Designing a minibinder against the lipoprotein Pal

The target is Pal, the peptidoglycan-associated lipoprotein of Candidatus Thiosymbion oneisti, and the sequence used here may cover only one domain of it. Proteins of this family help tie the bacterial outer membrane to the cell wall.

The target sequence is: MKMSLHKTLGTTLIALSAVLSLSGCPTQPIDRQAPTGSTVRGPAGTAVASPPGRQGGYRAADLKDPSSPLSQRTIYFEYDSSDIQPQFLHILRAHASYLAADSAASVTLDGHTDERGTREYNLALGDQRAGTVRSFLLAEGVPDSRLRTMSYGEERPLDPDHDESAWALNRRVELVY

The binder has 69 residues and starts as: ELKITSNNDEAFEKVLNESESFIEIMIALVKHKGKPTFMFFEAKDGSSYLITAKLLGDNEVSFDVEKIQ

Predicted starting complex, target first:
Amino acid sequence: MKMSLHKTLGTTLIALSAVLSLSGCPTQPIDRQAPTGSTVRGPAGTAVASPPGRQGGYRAADLKDPSSPLSQRTIYFEYDSSDIQPQFLHILRAHASYLAADSAASVTLDGHTDERGTREYNLALGDQRAGTVRSFLLAEGVPDSRLRTMSYGEERPLDPDHDESAWALNRRVELVY
Amino acid sequence: ELKITSNNDEAFEKVLNESESFIEIMIALVKHKGKPTFMFFEAKDGSSYLITAKLLGDNEVSFDVEKIQ
């Protein structure tokens, strides 16, 4: 059954732009001194039990399974931001779990921007985006040896058009296995 | 002018209120690909959703919002 929700696009898009630029919460840099994802030790420090009911974790085939969070390998960013938006954390945790469990797996994090700004600025912003995702995966327990970062800046757009719809798709980090 | 519909207006409104940019990204993706697009969304309360966007015409996008634990 379909229900028309009324139009939200035009008015919403304008308000979203203003709100998104203000919603940059103070994000502290990812802790660089601890490569371990979980810094909190359990009380007593004896055995660290895996959560009960773990169903064997993720496998390489899940990268191609549309019902798996592993099939989602792109993280999107707001304009001029390298902060990971909370709504993408579920898929990033799934990738961290897979990388931690499969000793043969490694990933390259490709950072991208839209075309606004200089090429040099965008190369650095893409690197910051990839670096933020890398720091998250390290904090989740992925060994550093499984992670590489790249930045393409604005040079590899997903959508080459010159409007906000295309630019939103270009502001991204791709997880490439 | 874009018409948006959903199978579950309450869940869709929750997603939209938490992140309008996520919905805008899904609209852009489905228009760019010309094919149904799905994405996982983590809500602020920790619940997860599988959201599917489909083009129903040049100016209409339908959302299927399914709660996944």

The site on Pal includes a stretch from Pro66 to Gln72, a strand bearing Tyr76, a helical segment from Pro86 to Arg93, and a patch around Leu158, Asp159 and Leu169. The binder faces it mainly with its second helix and second strand. All structures here are computed models, and computation, not experiment, decides whether a change strengthens binding, weakens it or leaves it alone. Each step makes one change to the reference, meaning the best design so far, and is compared with it.

1. What happens with asparagine in place of His32, on the binder's second helix? The design ranks lower, and the starting sequence remains the reference. The histidine lies against Pal's Leu158, Asp159 and Leu169 and forms a hydrogen bond with Asp159. Asparagine keeps that bond and the contact with Leu169, but it no longer packs against Leu158 or Asp159, and the binder shifts. A hydrogen bond alone therefore seems insufficient here: the broad face of the ring probably contributes by covering the patch.

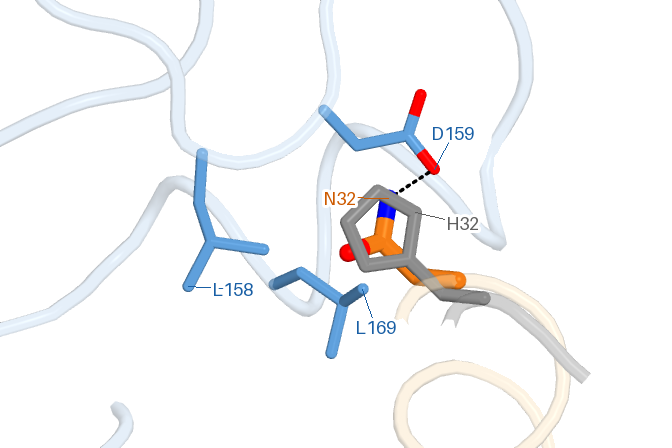
Asparagine (orange, the new side chain) in place of His32 (gray, the old one), with Pal's Leu158, Asp159 and Leu169 in blue. Each close-up shows one of several predicted models, with close polar atoms joined by dashes; the text follows the consensus of the predictions, so the two can differ.

2. How does the binder fare with leucine in place of Phe41, on its second strand? Predicted affinity decreases sharply, and phenylalanine stays. Both side chains rest against Pal's Gln87, so the position itself looks little altered. The losses appear elsewhere. The binder's Glu42 gives up its backbone hydrogen bond and its packing with Gln87, and its Ser21 loses a hydrogen bond to Pal's Glu78. One reasonable inference is that the large, flat ring holds neighboring parts of the binder in position, which a smaller, branched side chain cannot do.

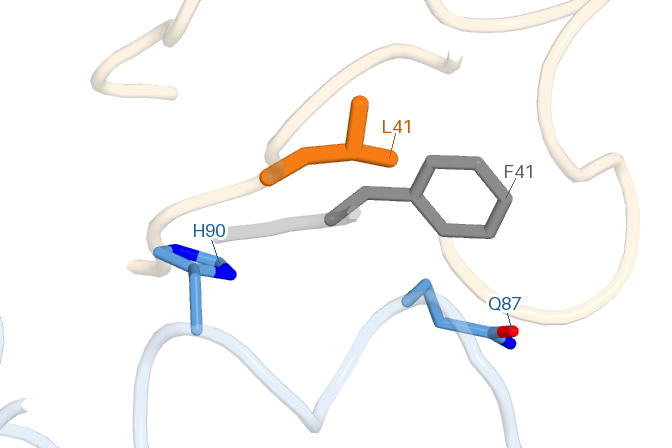
Leucine in place of Phe41, shown with Pal's Gln87 and His90.

3. What about aspartate in place of Leu29, on the second helix? Predicted affinity is about the same, so the reference is unchanged. Leucine touches Pal's Tyr76 and Leu169, while aspartate, in a shifted pose, touches only Leu169. Putting a charge beside hydrophobic residues usually carries a cost, because the charged group must shed some of its water. No such cost shows in the ranking, and the contacts do not tell us why.

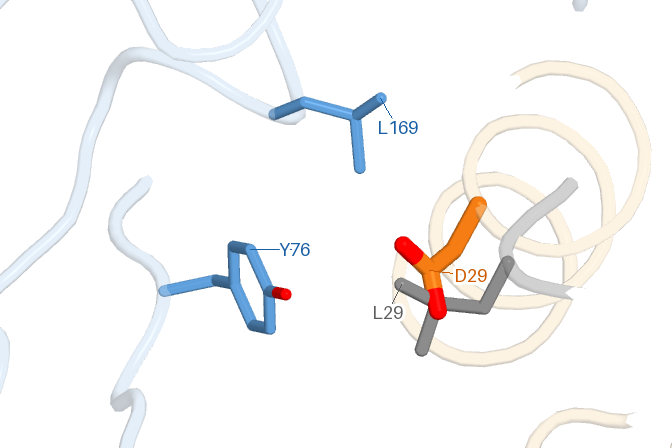
Aspartate in place of Leu29, with Tyr76 and Leu169 of Pal.

4. What follows from serine in place of Met39, on the second strand? This change is expected to hurt badly and is not kept. Methionine's long, flexible side chain fits against Pal's Gln72, Tyr76 and Phe88. With serine, the model finds no reliable placement for the binder, so we have no new contacts to inspect. The likely explanation is that a short, polar side chain cannot fill the space beside these aromatic rings, and the interface loses an anchor.

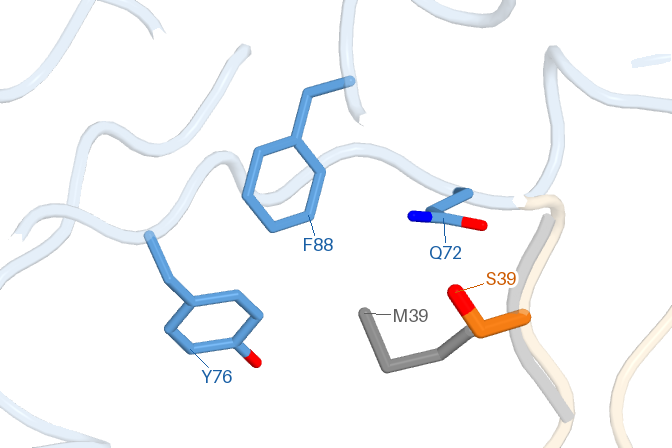
Serine in place of Met39, with the variant laid onto the earlier design's pose beside Pal's Gln72, Tyr76 and Phe88.

5. Does arginine in place of Asn7, in a loop near the binder's N-terminus, make a difference? The design ranks about level with the reference, and asparagine stays. The pose moves, but neither residue makes a lasting contact with Pal. Arginine offers length and positive charge, and apparently finds no steady partner for either.

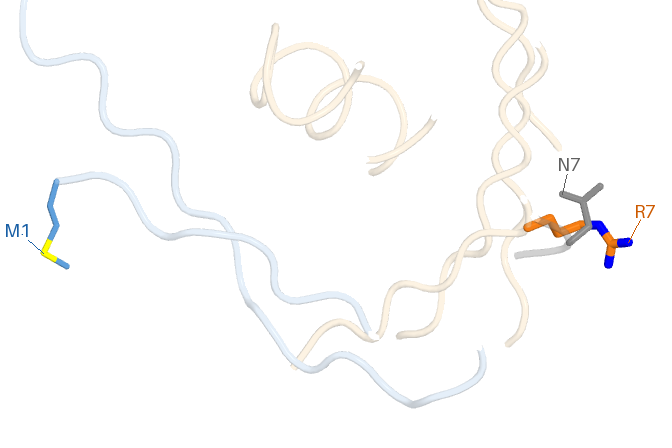
Arginine in place of Asn7, shown with Pal's Met1.

6. Where does glycine in place of Glu42, on the second strand, leave the design? It ranks lower and is set aside. Glutamate does several jobs: its backbone pairs with that of Pal's Gln87, it packs against Gln87 and His90, it hydrogen-bonds to the backbone of His90, and it forms a salt bridge with Arg93. Glycine, having no side chain, retains only the backbone pairing. The binder also shifts, and its His32 comes away from Pal's Leu158. This suggests that the side chain adds something beyond what the backbone supplies.

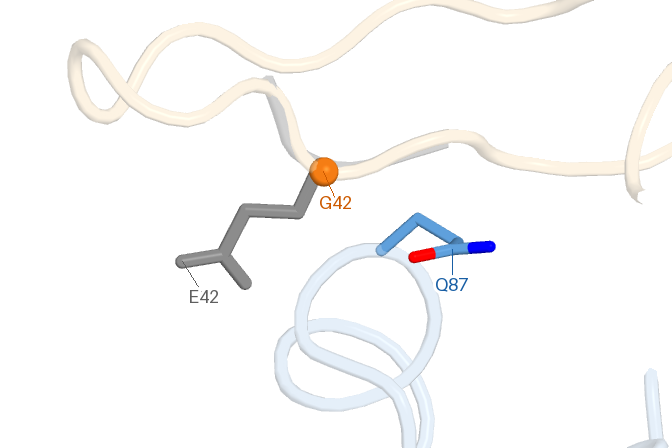
Glycine in place of Glu42 beside Pal's Gln87, with the old binder laid onto the new pose.

7. And what of glutamine in place of Glu42? Predicted affinity decreases steeply, so glutamate remains. Glutamine has nearly the same shape but no charge. It preserves the backbone pairing with Pal's Gln87 and both the packing and the hydrogen bond at His90, but the salt bridge to Arg93 becomes an ordinary hydrogen bond. As with glycine, the pose shifts, packing on Gln87 goes, and the binder's His32 leaves Pal's Leu158. Both replacements remove the negative charge, which points to the salt bridge as important. The contacts leave unexplained why glutamine fares worse than glycine.

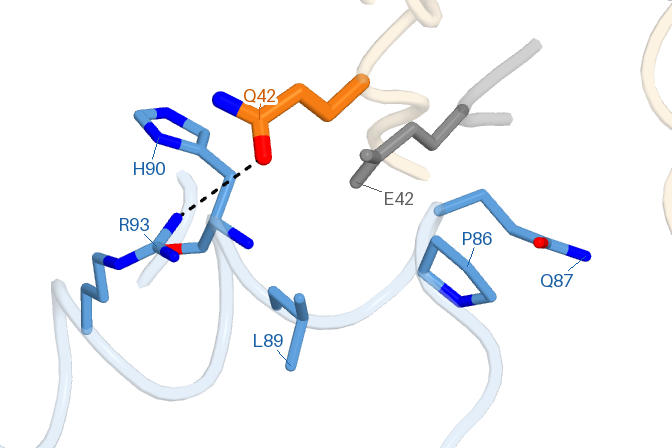
Glutamine in place of Glu42, among Pal's Pro86, Gln87, Leu89, His90 and Arg93.

8. What is the effect of arginine in place of Leu50, on the binder's third strand? The change is expected to help, and this design becomes the reference. Leucine has no steady contact with Pal. In a shifted pose, the longer arginine just grazes Pal's Pro66 and Ser67. A loop like this can offer backbone oxygens to arginine's hydrogen-bond donors, so the added reach may be useful. The new contacts are faint, however, and may not account for the whole gain.

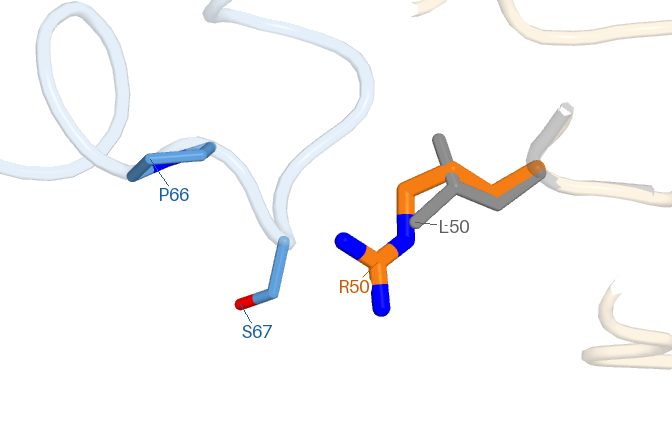
Arginine in place of Leu50 near Pal's Pro66 and Ser67, with the old binder laid onto the new pose.

9. How does histidine in place of Phe41 compare? It ranks far lower, and the Arg50 design remains the reference. Phenylalanine lies against Pal's Gln87, whereas the histidine variant yields no trustworthy pose to examine. Leucine offers hydrophobicity without a ring, and histidine offers a smaller, polar ring. Since both fall well short, the position seems to need phenylalanine's combination of size, flatness and hydrophobicity, perhaps partly to support the binder's own structure.

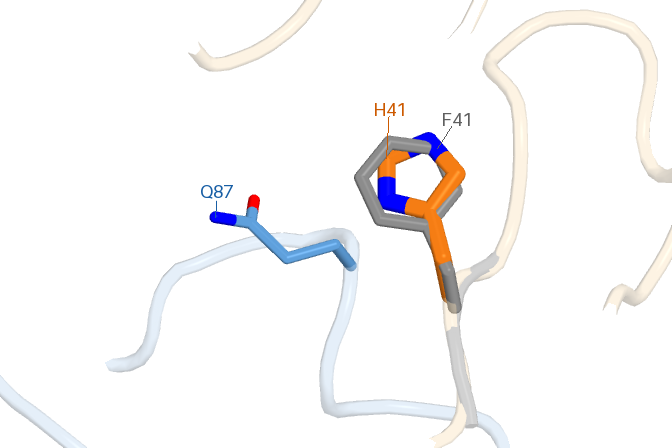
Histidine in place of Phe41, with the variant laid onto the earlier design's pose next to Pal's Gln87.

10. What comes of valine in place of Ser48, on the third strand? Predicted affinity increases greatly, and the new reference carries both Val48 and Arg50. Serine only brushes Pal's His90, while valine packs against it as the pose adjusts. The methyl groups plausibly give the histidine a better nonpolar surface to rest on, adding to the contacts it already has with the binder's Phe40 and Glu42. Valine also favors strand conformations, so it may steady this part of the binder as well.

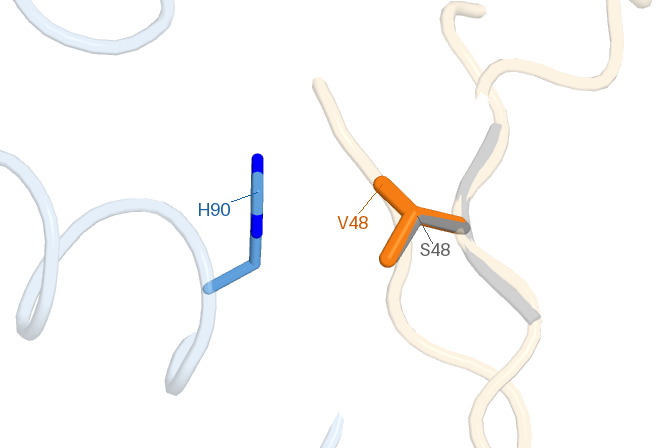
Valine in place of Ser48 beside Pal's His90, with the old binder laid onto the new pose.

11. What does lysine in place of Glu10, on the binder's first helix, do? Predicted affinity holds roughly steady, and the change is not adopted. Neither side chain has a settled contact with Pal. As the pose shifts, the binder's Phe38 picks up Pal's Ser71 and its Arg50 loses Ser67. Those differences may offset each other or may simply be minor. In either case, reversing the charge here has little apparent effect.

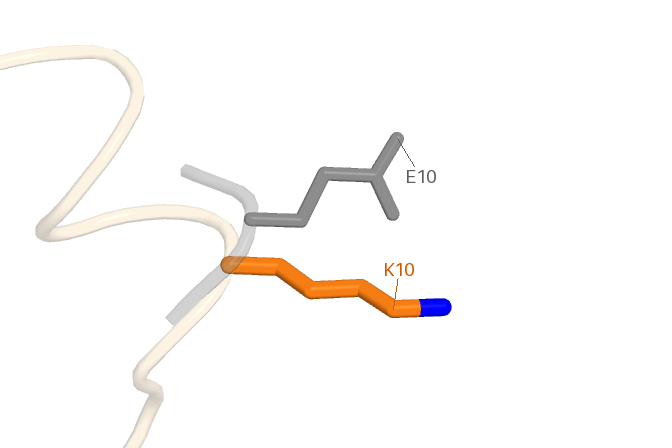
Lysine in place of Glu10, with no residue of Pal close enough to be drawn.

12. Does glutamate in place of Asp9, also on the first helix, alter the ranking? The design ranks about the same, so aspartate stays. The change keeps the negative charge and lengthens the side chain by one carbon. Although the binder shifts, neither residue engages Pal consistently, so the extra length seems to have nothing to act on.

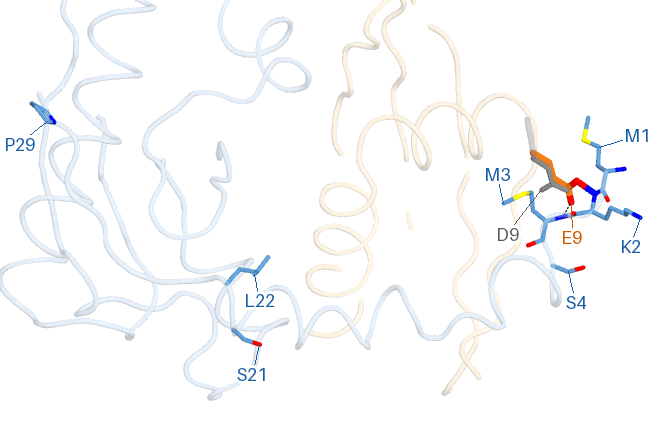
Glutamate in place of Asp9, shown with Pal's Met1 through Ser4, Ser21, Leu22 and Pro29.

13. What happens with lysine in place of Glu24, on the second helix? The change is expected neither to help nor to hurt, and the reference stands. Glutamate rests against Pal's Leu9, and lysine, in a shifted pose, rests against Pal's Met3 instead. Both partners are nonpolar residues near the target's N-terminus, and neither side chain forms a salt bridge with Pal. One modest contact probably substitutes for another, with the sign of the charge mattering little.

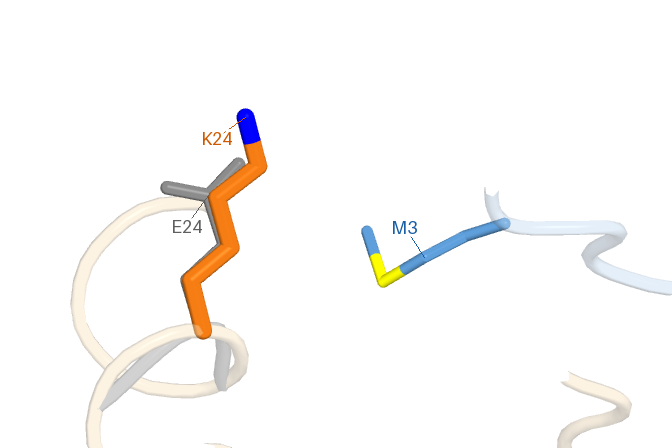
Lysine in place of Glu24 near Pal's Met3, with the old binder laid onto the new pose.

14. How about lysine in place of Ser47, on the third strand? The ranking is essentially unchanged, and serine is retained. Neither residue holds a contact with Pal, although the pose moves and the binder's Arg50 slips off Pal's Ser67. Why should this position be so indifferent when its neighbor, position 48, is not? Successive side chains on a strand point to opposite sides, so position 47 probably faces away from Pal's His90.

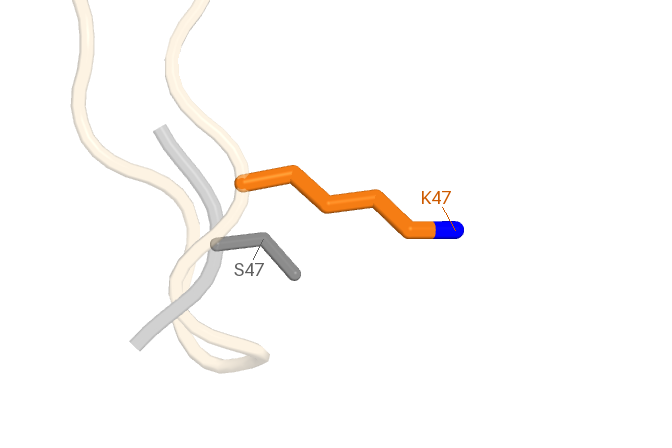
Lysine in place of Ser47, with no residue of Pal near enough to appear.

15. What results from tyrosine in place of Leu16, on the first helix? Predicted affinity stays about where it is, and so does the reference. The pose shifts, but tyrosine, like leucine, makes no persistent contact with Pal. An aromatic ring can supply a broad packing surface, yet here it appears to have no part of the target to settle against.

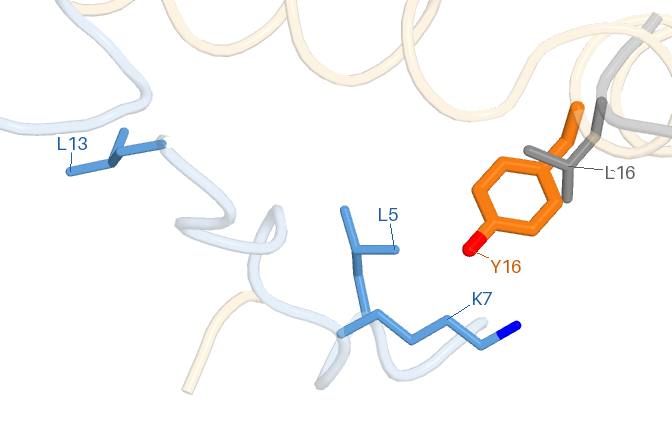
Tyrosine in place of Leu16, shown with Pal's Leu5, Lys7 and Leu13.

16. How does the design respond to threonine in place of Leu29? It ranks lower, so leucine is kept. Leucine packs against Pal's Tyr76 and Leu169, while the shorter threonine only skims them in a shifted pose. Lost packing is a tempting explanation, but aspartate also loses Tyr76 and shows no penalty, albeit against an earlier reference. Threonine branches close to the backbone and may sit poorly in this helix. The contacts alone do not settle the difference.

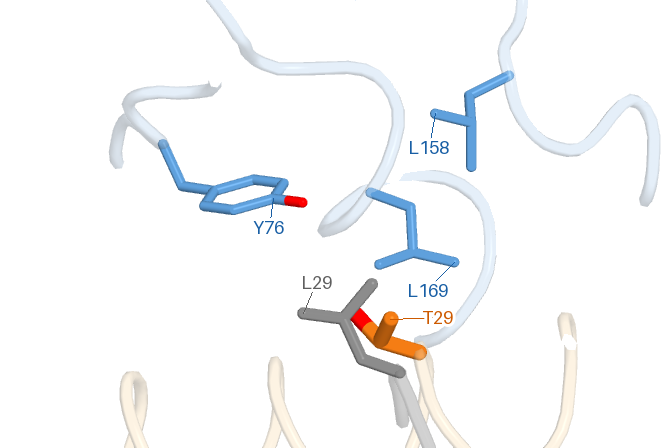
Threonine in place of Leu29, with Pal's Tyr76, Leu158 and Leu169.

The best design overall is the one from step 10, with arginine in place of Leu50 and valine in place of Ser48. It ranks far higher than the start, and its interface is modelled with confidence. In that model, the binder's Arg50 hydrogen-bonds to the backbone of Pal's Pro66 and lies against Ser67.

Its sequence is: ELKITSNNDEAFEKVLNESESFIEIMIALVKHKGKPTFMFFEAKDGSVYRITAKLLGDNEVSFDVEKIQ

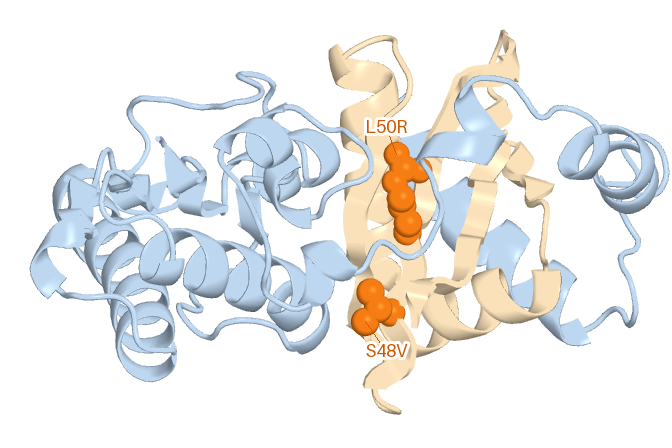
The whole final complex, with Pal in pale blue, the binder in pale orange, and the side chains that differ from the start, Val48 and Arg50, as orange spheres.

So what does Pal want from a binder? The predictions favor a second strand with a long hydrophobic side chain at position 39 against Pal's Tyr76 and Phe88, phenylalanine at 41 beside Gln87, and a negatively charged glutamate at 42 to pair with Arg93. On the third strand, they favor a compact nonpolar residue, valine, at 48 against Pal's His90, and arginine at 50 reaching toward Pro66 and Ser67. On the second helix, they prefer histidine at 32 over Pal's Leu158, Asp159 and Leu169, and accept leucine or aspartate at 29. The binder's Phe22, Ile25 and Phe40 also sit in the modelled interface, though no step tests them.

The changes tried at binder positions 7, 9, 10, 16, 24 and 47 make little predicted difference. What the predictions warn against is a short, polar residue at 39, leucine or histidine at 41, loss of the charge at 42, asparagine at 32 and threonine at 29.